Biochemist: The target is a DUF6894 domain-containing protein from Bradyrhizobium sp.

Target sequence: MPRYFFNVYHDRALIDDEGEELPDKHTAWKEATMTTGQMLQSMDGSFLPGTEWRLEVTDEFANPLYVIHVIAEKPR

Starting antibody Fv, numbered sequentially along each chain: VH: QVQLKQSGPGLVQPGGSLSITCTVSGFSLTSAPDHWVRQSPGKGLEWLGVIFQYGIANYNTPFTSRLSINKDNSKSQVFFKMNSLQSNDTAIYYCARGKPGGLLMLAYWGQGTLVTVSA VL: DIQMTQSPVILSVSPGERVSFSCRASQSVSKFLHWYQQRTNGSPRLLIKYATVLQSGIPSRFSGSGSGTDFTLSINSVESEDIADYYCQQLYSLPLTFGAGTKLELK

The predicted pose of the binder on its target:
């Protein structure tokens, strides 16, 4: 069963050294979207405007499969 | 291998406080969130709260006024503190760990800590 | 809060039989449903993630199905080591909620 890695980049990198066995990359994408929502909610205001947050899904060979960018802006 | 080790059983008087330490080995505390769940005959499995990788906690609504979850990344320890315990708080308390790509997954569980609240 | 309802309360089966556990959510949880096994005096153990995906190290006789509100855990040939309580848990939203469990016993 393929293994996928979910790395988060913001003010620092949260590297997934464990990985998750999932049946395919489409399941990994669903996981990534849920993780993104949960991570943003968990920041409780620490995700400041003018910064970005990024989640990268890789396979076990470190090939990037998906990237989610979240960018916050403060309009004038 | 991920292992979660909890501090031993507790006897608490009504109105007292409960403190449990969960020591995580195998991975850094910053890699995944850590949850607390209790199990009692009356209420079954009950999720109490989580501390996320960035150190922010979220608590189940009935516990927000008396529950505190903190951690020390350098010691690989998660701290559970609950105040104002009553007899219906008697339960086995577990720490459980999610994954970087499954924050609300309870993939690894500690051995449990039996807490008895009696006069 | 999302309510999780498990049925039946107890399943009594002979070794080698197929058994199914039911879990129903009070609202759609999509595929965000996990199954746990808990043996006597043990901690819960993750069996099935996301309704259908076997956790690493879990025997292939376990399987899961369903999406939305209705979910099933199956053991296609029960073994004595499978005697335990089985719980479903939704992870669609906080607070996380569990079913009351189904006890599997041999007879």
């Amino acid at each position: 069963m393929p293994r996928y890695f979910f790395n988060v980049y913001h003010d620092r990198a949260l590297i997934d050294d464990e990985g998750e066995e999932l049946p395919d990359k489409h399941t990994a994408w669903k996981e990534a979207t849920m993780t993104t929502g949960q991570m943003l909610q968990s920041m409780d205001g620490s995700f400041l405007p003018g910064t970005e947050w990024r989640l990268e899904v890789t396979d076990e060979f470190a090939n990037p499969l998906y990237v989610i960018h979240v960018i916050a802006e403060k309009p004038r | 291998q991920v292992q979660l080790k909890q501090s031993g059983p507790g006897l608490v008087q009504p109105g007292g406080s409960l403190s449990i330490t969960c020591t995580v080995s195998g991975f850094s505390l910053t890699s995944a969130p850590d949850h607390w769940v209790r199990q009692s005959p009356g209420k079954g499995l009950e999720w109490l709260g989580v501390i996320f990788q960035y150190g922010i906690a979220n608590y189940n609504t009935p516990f927000t006024s008396r529950l505190s979850i903190n951690k020390d990344n350098s010691k690989s320890q998660v701290f559970f503190k609950m105040n104002s315990l009553q007899s219906n708080d008697t339960a086995i308390y577990y720490c459980a760990r999610g994954k970087p790509g499954g924050l609300l997954m309870l993939a690894y569980w500690g051995q449990g800590t039996l807490v008895t609240v009696s006069a | 809060d999302i309510q999780m309802t498990q049925s039946p309360v107890i399943l009594s089966v002979s070794p080698g039989e197929r058994v199914s556990f039911s879990c129903r959510a009070s609202q759609s949880v999509s595929k965000f449903l996990h199954w746990y096994q808990q043996r006597t005096n043990g901690s819960p153990r993750l069996l099935i993630k996301y309704a259908t995906v076997l956790q690493s190290g879990i025997p292939s006789r376990f399987s899961g199905s369903g999406s939305g509100t209705d979910f099933t855990l199956s053991i296609n040939s029960v073994e004595s080591e499978d005697i335990a309580d089985y719980y479903c848990q939704q992870l669609y939203s906080l607070p996380l909620t569990f079913g009351a469990g189904t006890k599997l016993e041999l007879k």

Structural biologist: Every structure and outcome we discuss is a model prediction, not an experimental result.

Biochemist: Do light-chain F32W and S56A loosen the binder's hold on the target?

Structural biologist: No, the predicted hold is about the same. Tryptophan rests against target M34 as phenylalanine does, and alanine, like serine, only grazes target E21. The starting design remains our template.

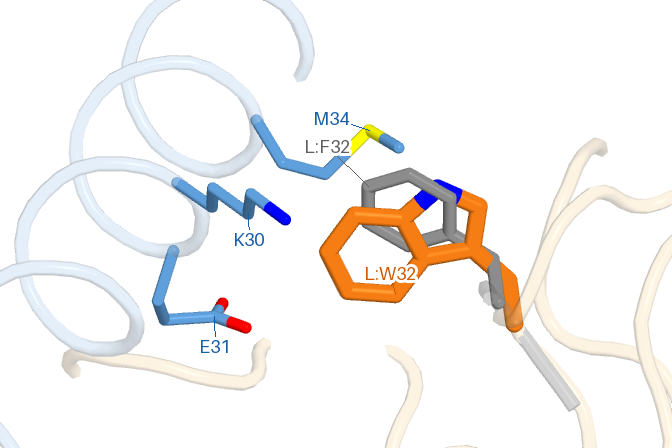
Light-chain F32W, with the old side chain gray, the new one orange, and target K30, E31 and M34 blue. These views use one predicted model apiece and draw its polar contacts as dashes; the description keeps to bonds found in a majority of the models.

Biochemist: What would you expect from light-chain Y50F with V53Y?

Structural biologist: Expect far weaker binding. In the template, light-chain Y50 hydrogen-bonds to target E31, and light-chain V53 lies against target P23. The variant cannot be placed reliably, so its contacts offer no explanation.

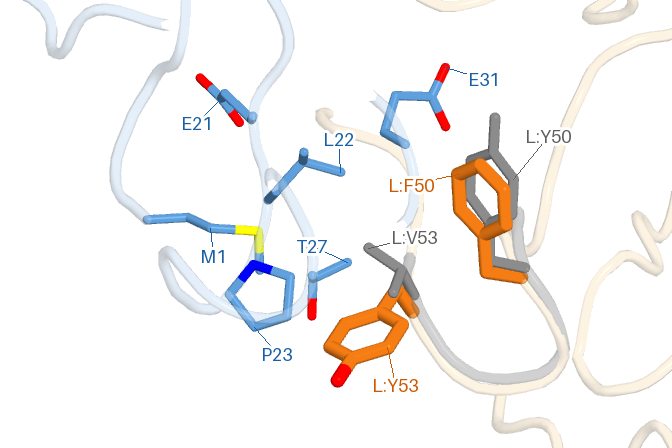
Light-chain Y50F and V53Y, overlaid on the template's pose, near target L22, P23 and E31.

Biochemist: Is heavy-chain Q53E neutral for binding?

Structural biologist: No, it is predicted to be very detrimental. The glutamine sits against target M39, while the variant has no dependable pose. Added negative charge may suit this acidic target poorly.

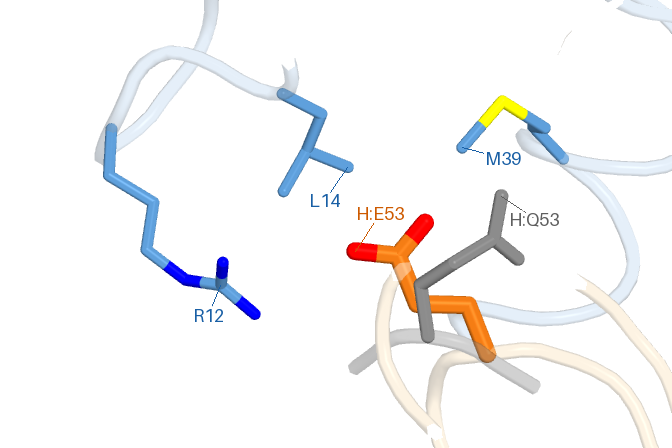
Heavy-chain Q53E beside target R12, L14 and M39.

Biochemist: Does heavy-chain G102I compromise recognition?

Structural biologist: No, predicted recognition improves, and this becomes the template. The CDR-H3 glycine only skims target E31 and T35, whereas isoleucine nestles against target F6, E20 and E31, probably filling vacant space. The neighbouring heavy-chain G101 also gains a backbone hydrogen bond to target T35.

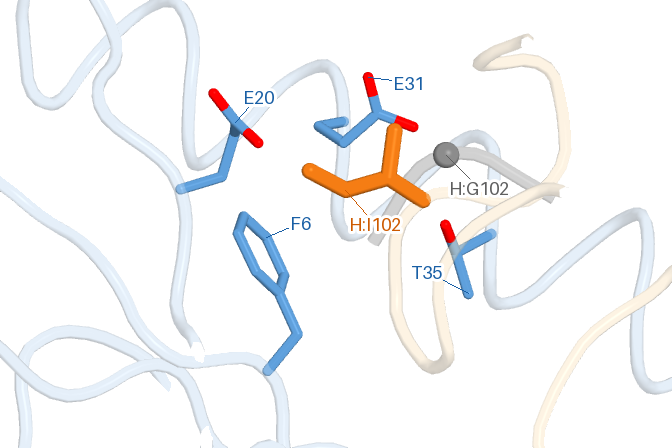
Heavy-chain G102I among target F6, E20, E31 and T35.

Biochemist: Does light-chain L91V weaken the hold?

Structural biologist: No, the modelled hold is essentially unchanged, and the template stays. Both side chains scarcely reach target M34, so shortening this CDR-L3 residue presumably sacrifices little.

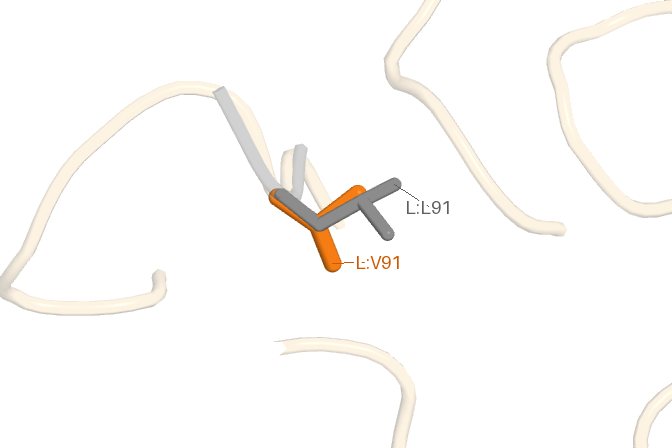
Light-chain L91V, with no target residue near enough to show.

Biochemist: What should happen with heavy-chain L104H and light-chain K49R?

Structural biologist: Expect much weaker binding. Heavy-chain L104 only brushes target M34 and Q38, while light-chain K49, in the framework, forms a salt bridge with target E20. Arginine preserves the charge, but without a trustworthy pose the cause stays unclear.

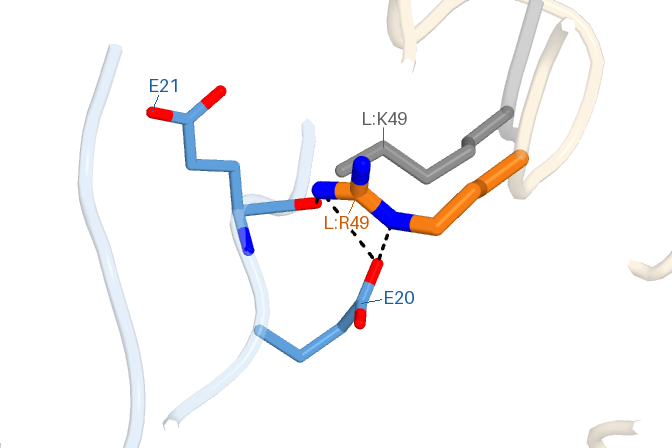
Light-chain K49R beside target E20 and E21.

Biochemist: Is heavy-chain F52S with light-chain Y50F a neutral change?

Structural biologist: No, it is strongly detrimental in the prediction. Heavy-chain F52 normally leans on target S42, and light-chain Y50 lies along target L22, P23 and T27 while hydrogen-bonding to E31. The variant gives up a ring and that hydrogen-bonding group, but its placement is too uncertain to say what matters.

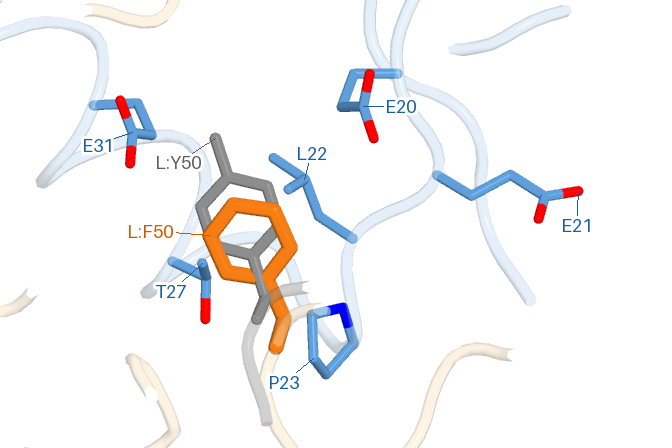
Light-chain Y50F near target L22, P23, T27 and E31.

Biochemist: Do heavy-chain Y54P and Y108D impair recognition?

Structural biologist: No, computed recognition is about level, so the template stands. Heavy-chain position 54 loses its packing against target M43, and position 108 its hydrogen bond to target E18. Other residues may compensate: heavy-chain I56 now reaches that methionine, and heavy-chain R97 forms a salt bridge with that glutamate.

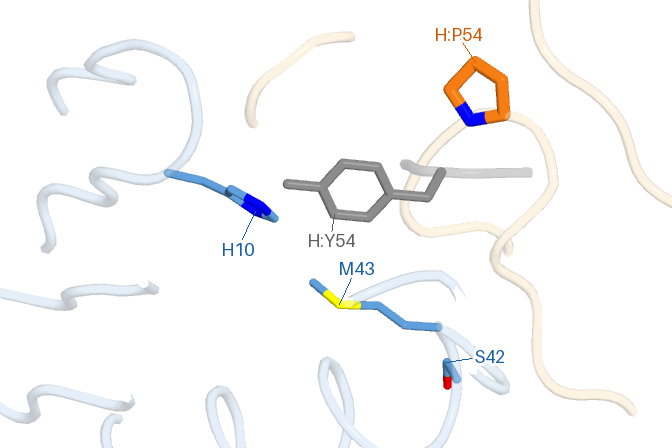
Heavy-chain Y54P near target H10, S42 and M43.

Biochemist: Do heavy-chain Q53F and I102Y reduce the hold?

Structural biologist: Yes, the predicted hold falls sharply. Phenylalanine meets target M39 more fully than glutamine does. Tyrosine keeps isoleucine's partners and adds hydrogen bonds to target D16 and the backbone of target Y4 and E20. Although light-chain S30 loses its hydrogen bond to target K30, the contacts don't explain so large a drop.

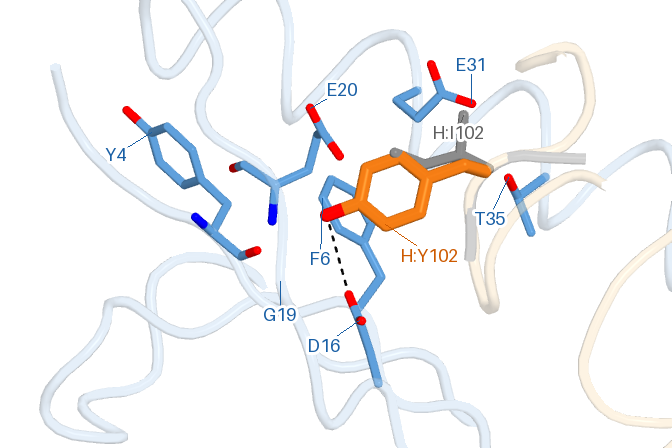
Heavy-chain I102Y among target Y4, F6, D16, E20 and E31.

Biochemist: What would you expect from heavy-chain I102R and L104F?

Structural biologist: Expect weaker binding, probably. Arginine retains isoleucine's packing and adds salt bridges to target D16 and E20, while phenylalanine settles against target Q38. Burying a charge might cost more than those bridges repay, but the second mutation and contacts lost elsewhere could also be responsible.

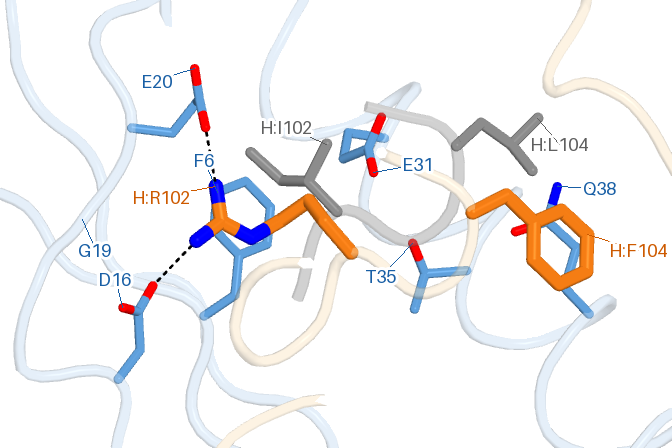
Heavy-chain I102R and L104F with target F6, D16, E20, E31 and Q38.

Biochemist: Are heavy-chain K99R and L104S neutral together?

Structural biologist: No, they are predicted to be detrimental. Arginine keeps lysine's salt bridges to target E18 and E20 but loses its hydrogen bond to the backbone of target G19. Serine gains one to target E31, while light-chain F32 loses its packing against target M34. Charge alone may not preserve this loop's fit.

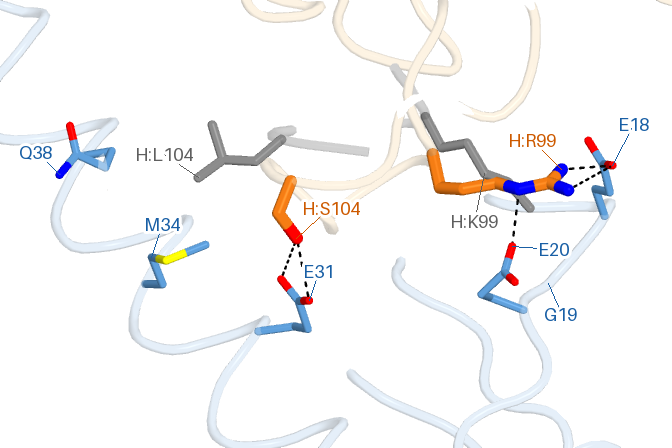
Heavy-chain K99R and L104S with target E18, G19, E20 and E31.

Biochemist: Do heavy-chain I56K and light-chain S30Y compromise recognition?

Structural biologist: No, modelled recognition improves, and both enter the template. The CDR-H2 lysine keeps isoleucine's contacts with target S42 and D44 and adds a salt bridge to that aspartate. In CDR-L1, tyrosine trades serine's hydrogen bond to target K30 for packing against it. Charge pairing, the broader ring surface or both could help.

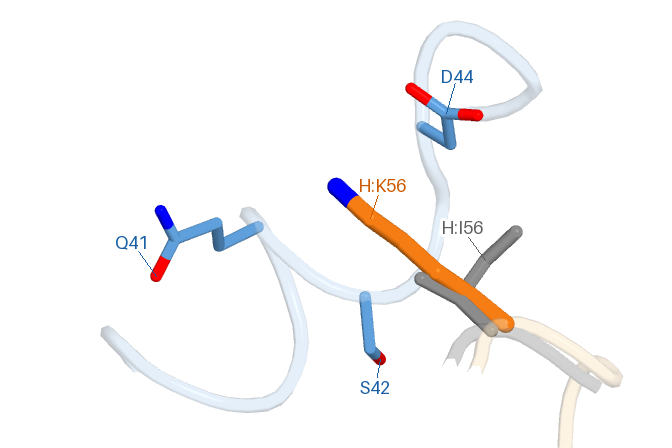
Heavy-chain I56K beside target Q41, S42 and D44.

Biochemist: Do heavy-chain L103Q and L104S loosen the hold?

Structural biologist: Yes, the computed hold is reduced. Heavy-chain L103 spans T35, Q38 and M39 on a target helix, but glutamine misses the methionine. Serine loses even the light contact of the leucine it replaces. This stretch of helix plausibly prefers a nonpolar partner.

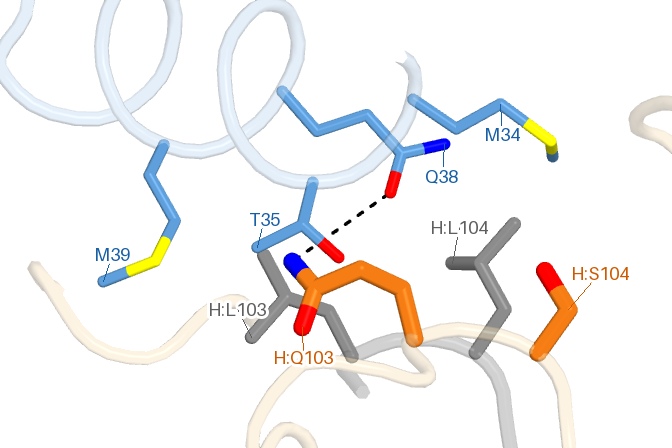
Heavy-chain L103Q and L104S along target M34, T35, Q38 and M39.

Biochemist: What if heavy-chain L103Q is paired with P100F instead?

Structural biologist: Expect weaker binding again. Proline only grazes target F6 and D16, whereas phenylalanine reaches target V8, L14, D16 and M39. Yet glutamine again loses leucine's contact with target M39. That shared loss suggests the leucine matters, though neither variant isolates it.

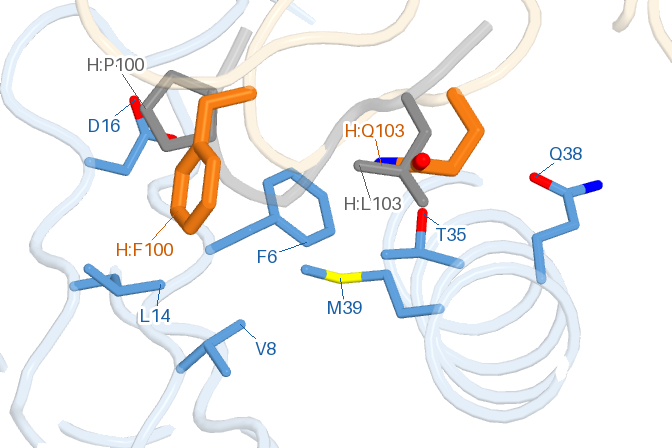
Heavy-chain L103Q and P100F with target V8, L14, D16, Q38 and M39.

Biochemist: Is heavy-chain Y54F with light-chain F32E neutral?

Structural biologist: No, the pair is detrimental in the model. Heavy-chain position 54 keeps target M43 but loses M39. Light-chain F32 covers target T27, K30, E31 and M34, and glutamate abandons that packing while bringing negative charge near target E31. Lost packing and repulsion are plausible causes.

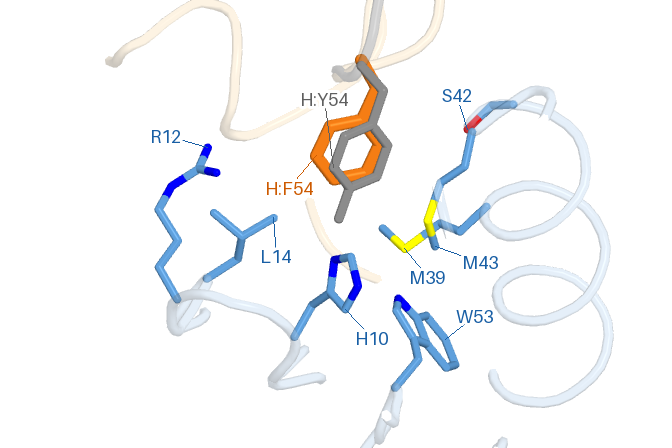
Heavy-chain Y54F near target L14, M39, S42 and M43.

Biochemist: Do heavy-chain F52Y and light-chain Y92V harm recognition?

Structural biologist: No, predicted recognition hardly moves, and neither is kept. The new tyrosine stays against target S42 and adds a hydrogen bond to target Q38, while the smaller valine largely lets go of target M34. The effects may cancel, or both may be small.

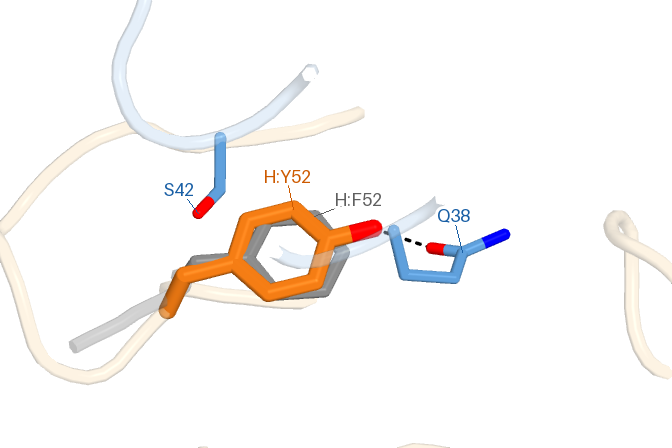
Heavy-chain F52Y beside target Q38 and S42.

Biochemist: Do heavy-chain Y54F and light-chain Y50F reduce the hold?

Structural biologist: No, the predicted hold becomes firmer, and this is the new template. Each ring sheds its hydroxyl. Heavy-chain F54 keeps target M43 but not M39. Light-chain F50 keeps target L22 and P23, losing T27 and the hydrogen bond to E31.

Elsewhere, light-chain K31 gains a salt bridge to target D24, and heavy-chain F27 and K99 gain packing against target E18 and E20, respectively, so the interface may settle differently. Both mutations also appear in earlier variants that fare worse, which suggests that context matters.

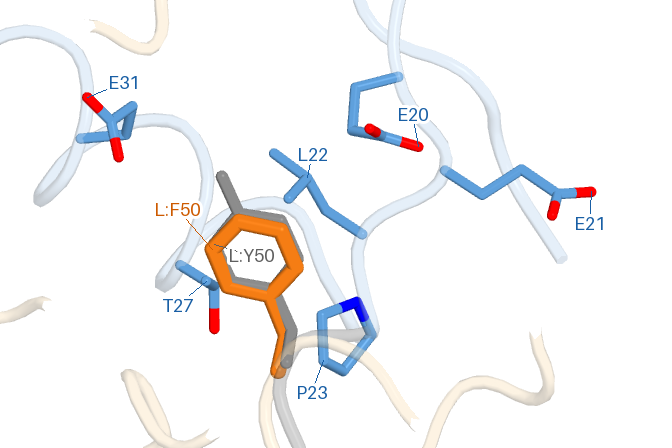
Light-chain Y50F alongside target L22, P23, T27 and E31.

Biochemist: What would you expect from heavy-chain F54W and light-chain F32N?

Structural biologist: Expect far weaker binding. Tryptophan reaches target M39 as well as M43, but asparagine reduces the light-chain ring's broad helix contact to a brush with target M34. Heavy-chain I102 also loses target F6. Both variants replacing light-chain F32 fare worse, pointing to that ring, although each also alters heavy-chain position 54.

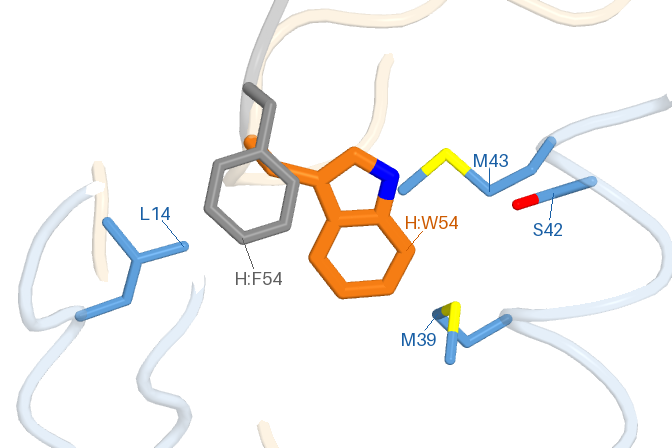
Heavy-chain F54W, with the template overlaid on the variant's pose, near target L14, M39, S42 and M43.

Biochemist: Which design is best overall?

Structural biologist: The one carrying heavy-chain Y54F, I56K and G102I with light-chain S30Y and Y50F. It is predicted to bind far better than the start, with moderate confidence in its interface.

Its sequence is: VH: QVQLKQSGPGLVQPGGSLSITCTVSGFSLTSAPDHWVRQSPGKGLEWLGVIFQFGKANYNTPFTSRLSINKDNSKSQVFFKMNSLQSNDTAIYYCARGKPGILLMLAYWGQGTLVTVSA VL: DIQMTQSPVILSVSPGERVSFSCRASQSVYKFLHWYQQRTNGSPRLLIKFATVLQSGIPSRFSGSGSGTDFTLSINSVESEDIADYYCQQLYSLPLTFGAGTKLELK

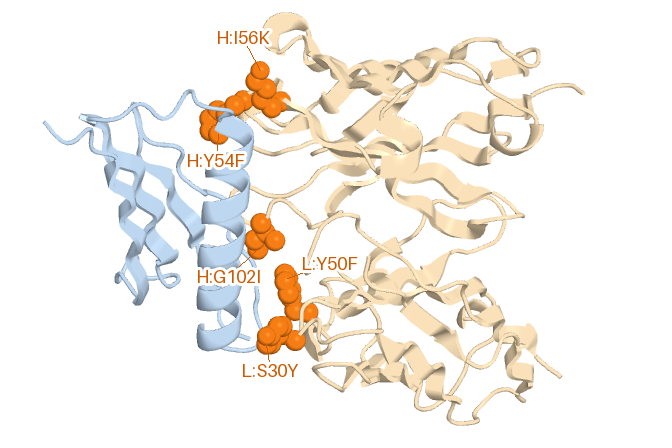
The final complex, with the target pale blue, the binder pale orange, and side chains that differ from the start as orange spheres.

Biochemist: So what does this target want from a binder?

Structural biologist: The predictions favor nonpolar packing surrounded by positive charges. In heavy-chain CDR-H3, they favor aliphatic side chains: I102 against target F6, E20 and E31, and L103 against target T35, Q38 and M39.

They favor aromatic rings around these. Light-chain F32 covers the target helix from T27 to M34, light-chain Y30 meets target K30, and light-chain F50 meets target L22 and P23. Heavy-chain F52 and F54 face target S42 and M43, though the latter ring is dispensable in one variant.

Lysines suit the acidic loops in these models: heavy-chain K99 pairs with target E18 and E20, heavy-chain K56 with target D44, light-chain K49 with target E20 and E21, and light-chain K31 with target D24.

The predictions disfavor glutamate at heavy-chain position 53. Less certainly, because the mutations come in pairs, they disfavor polar replacements for light-chain F32 or heavy-chain L103 and L104, and tyrosine or arginine at heavy-chain position 102. Extra hydrogen bonds or salt bridges alone are no assurance of better predicted binding.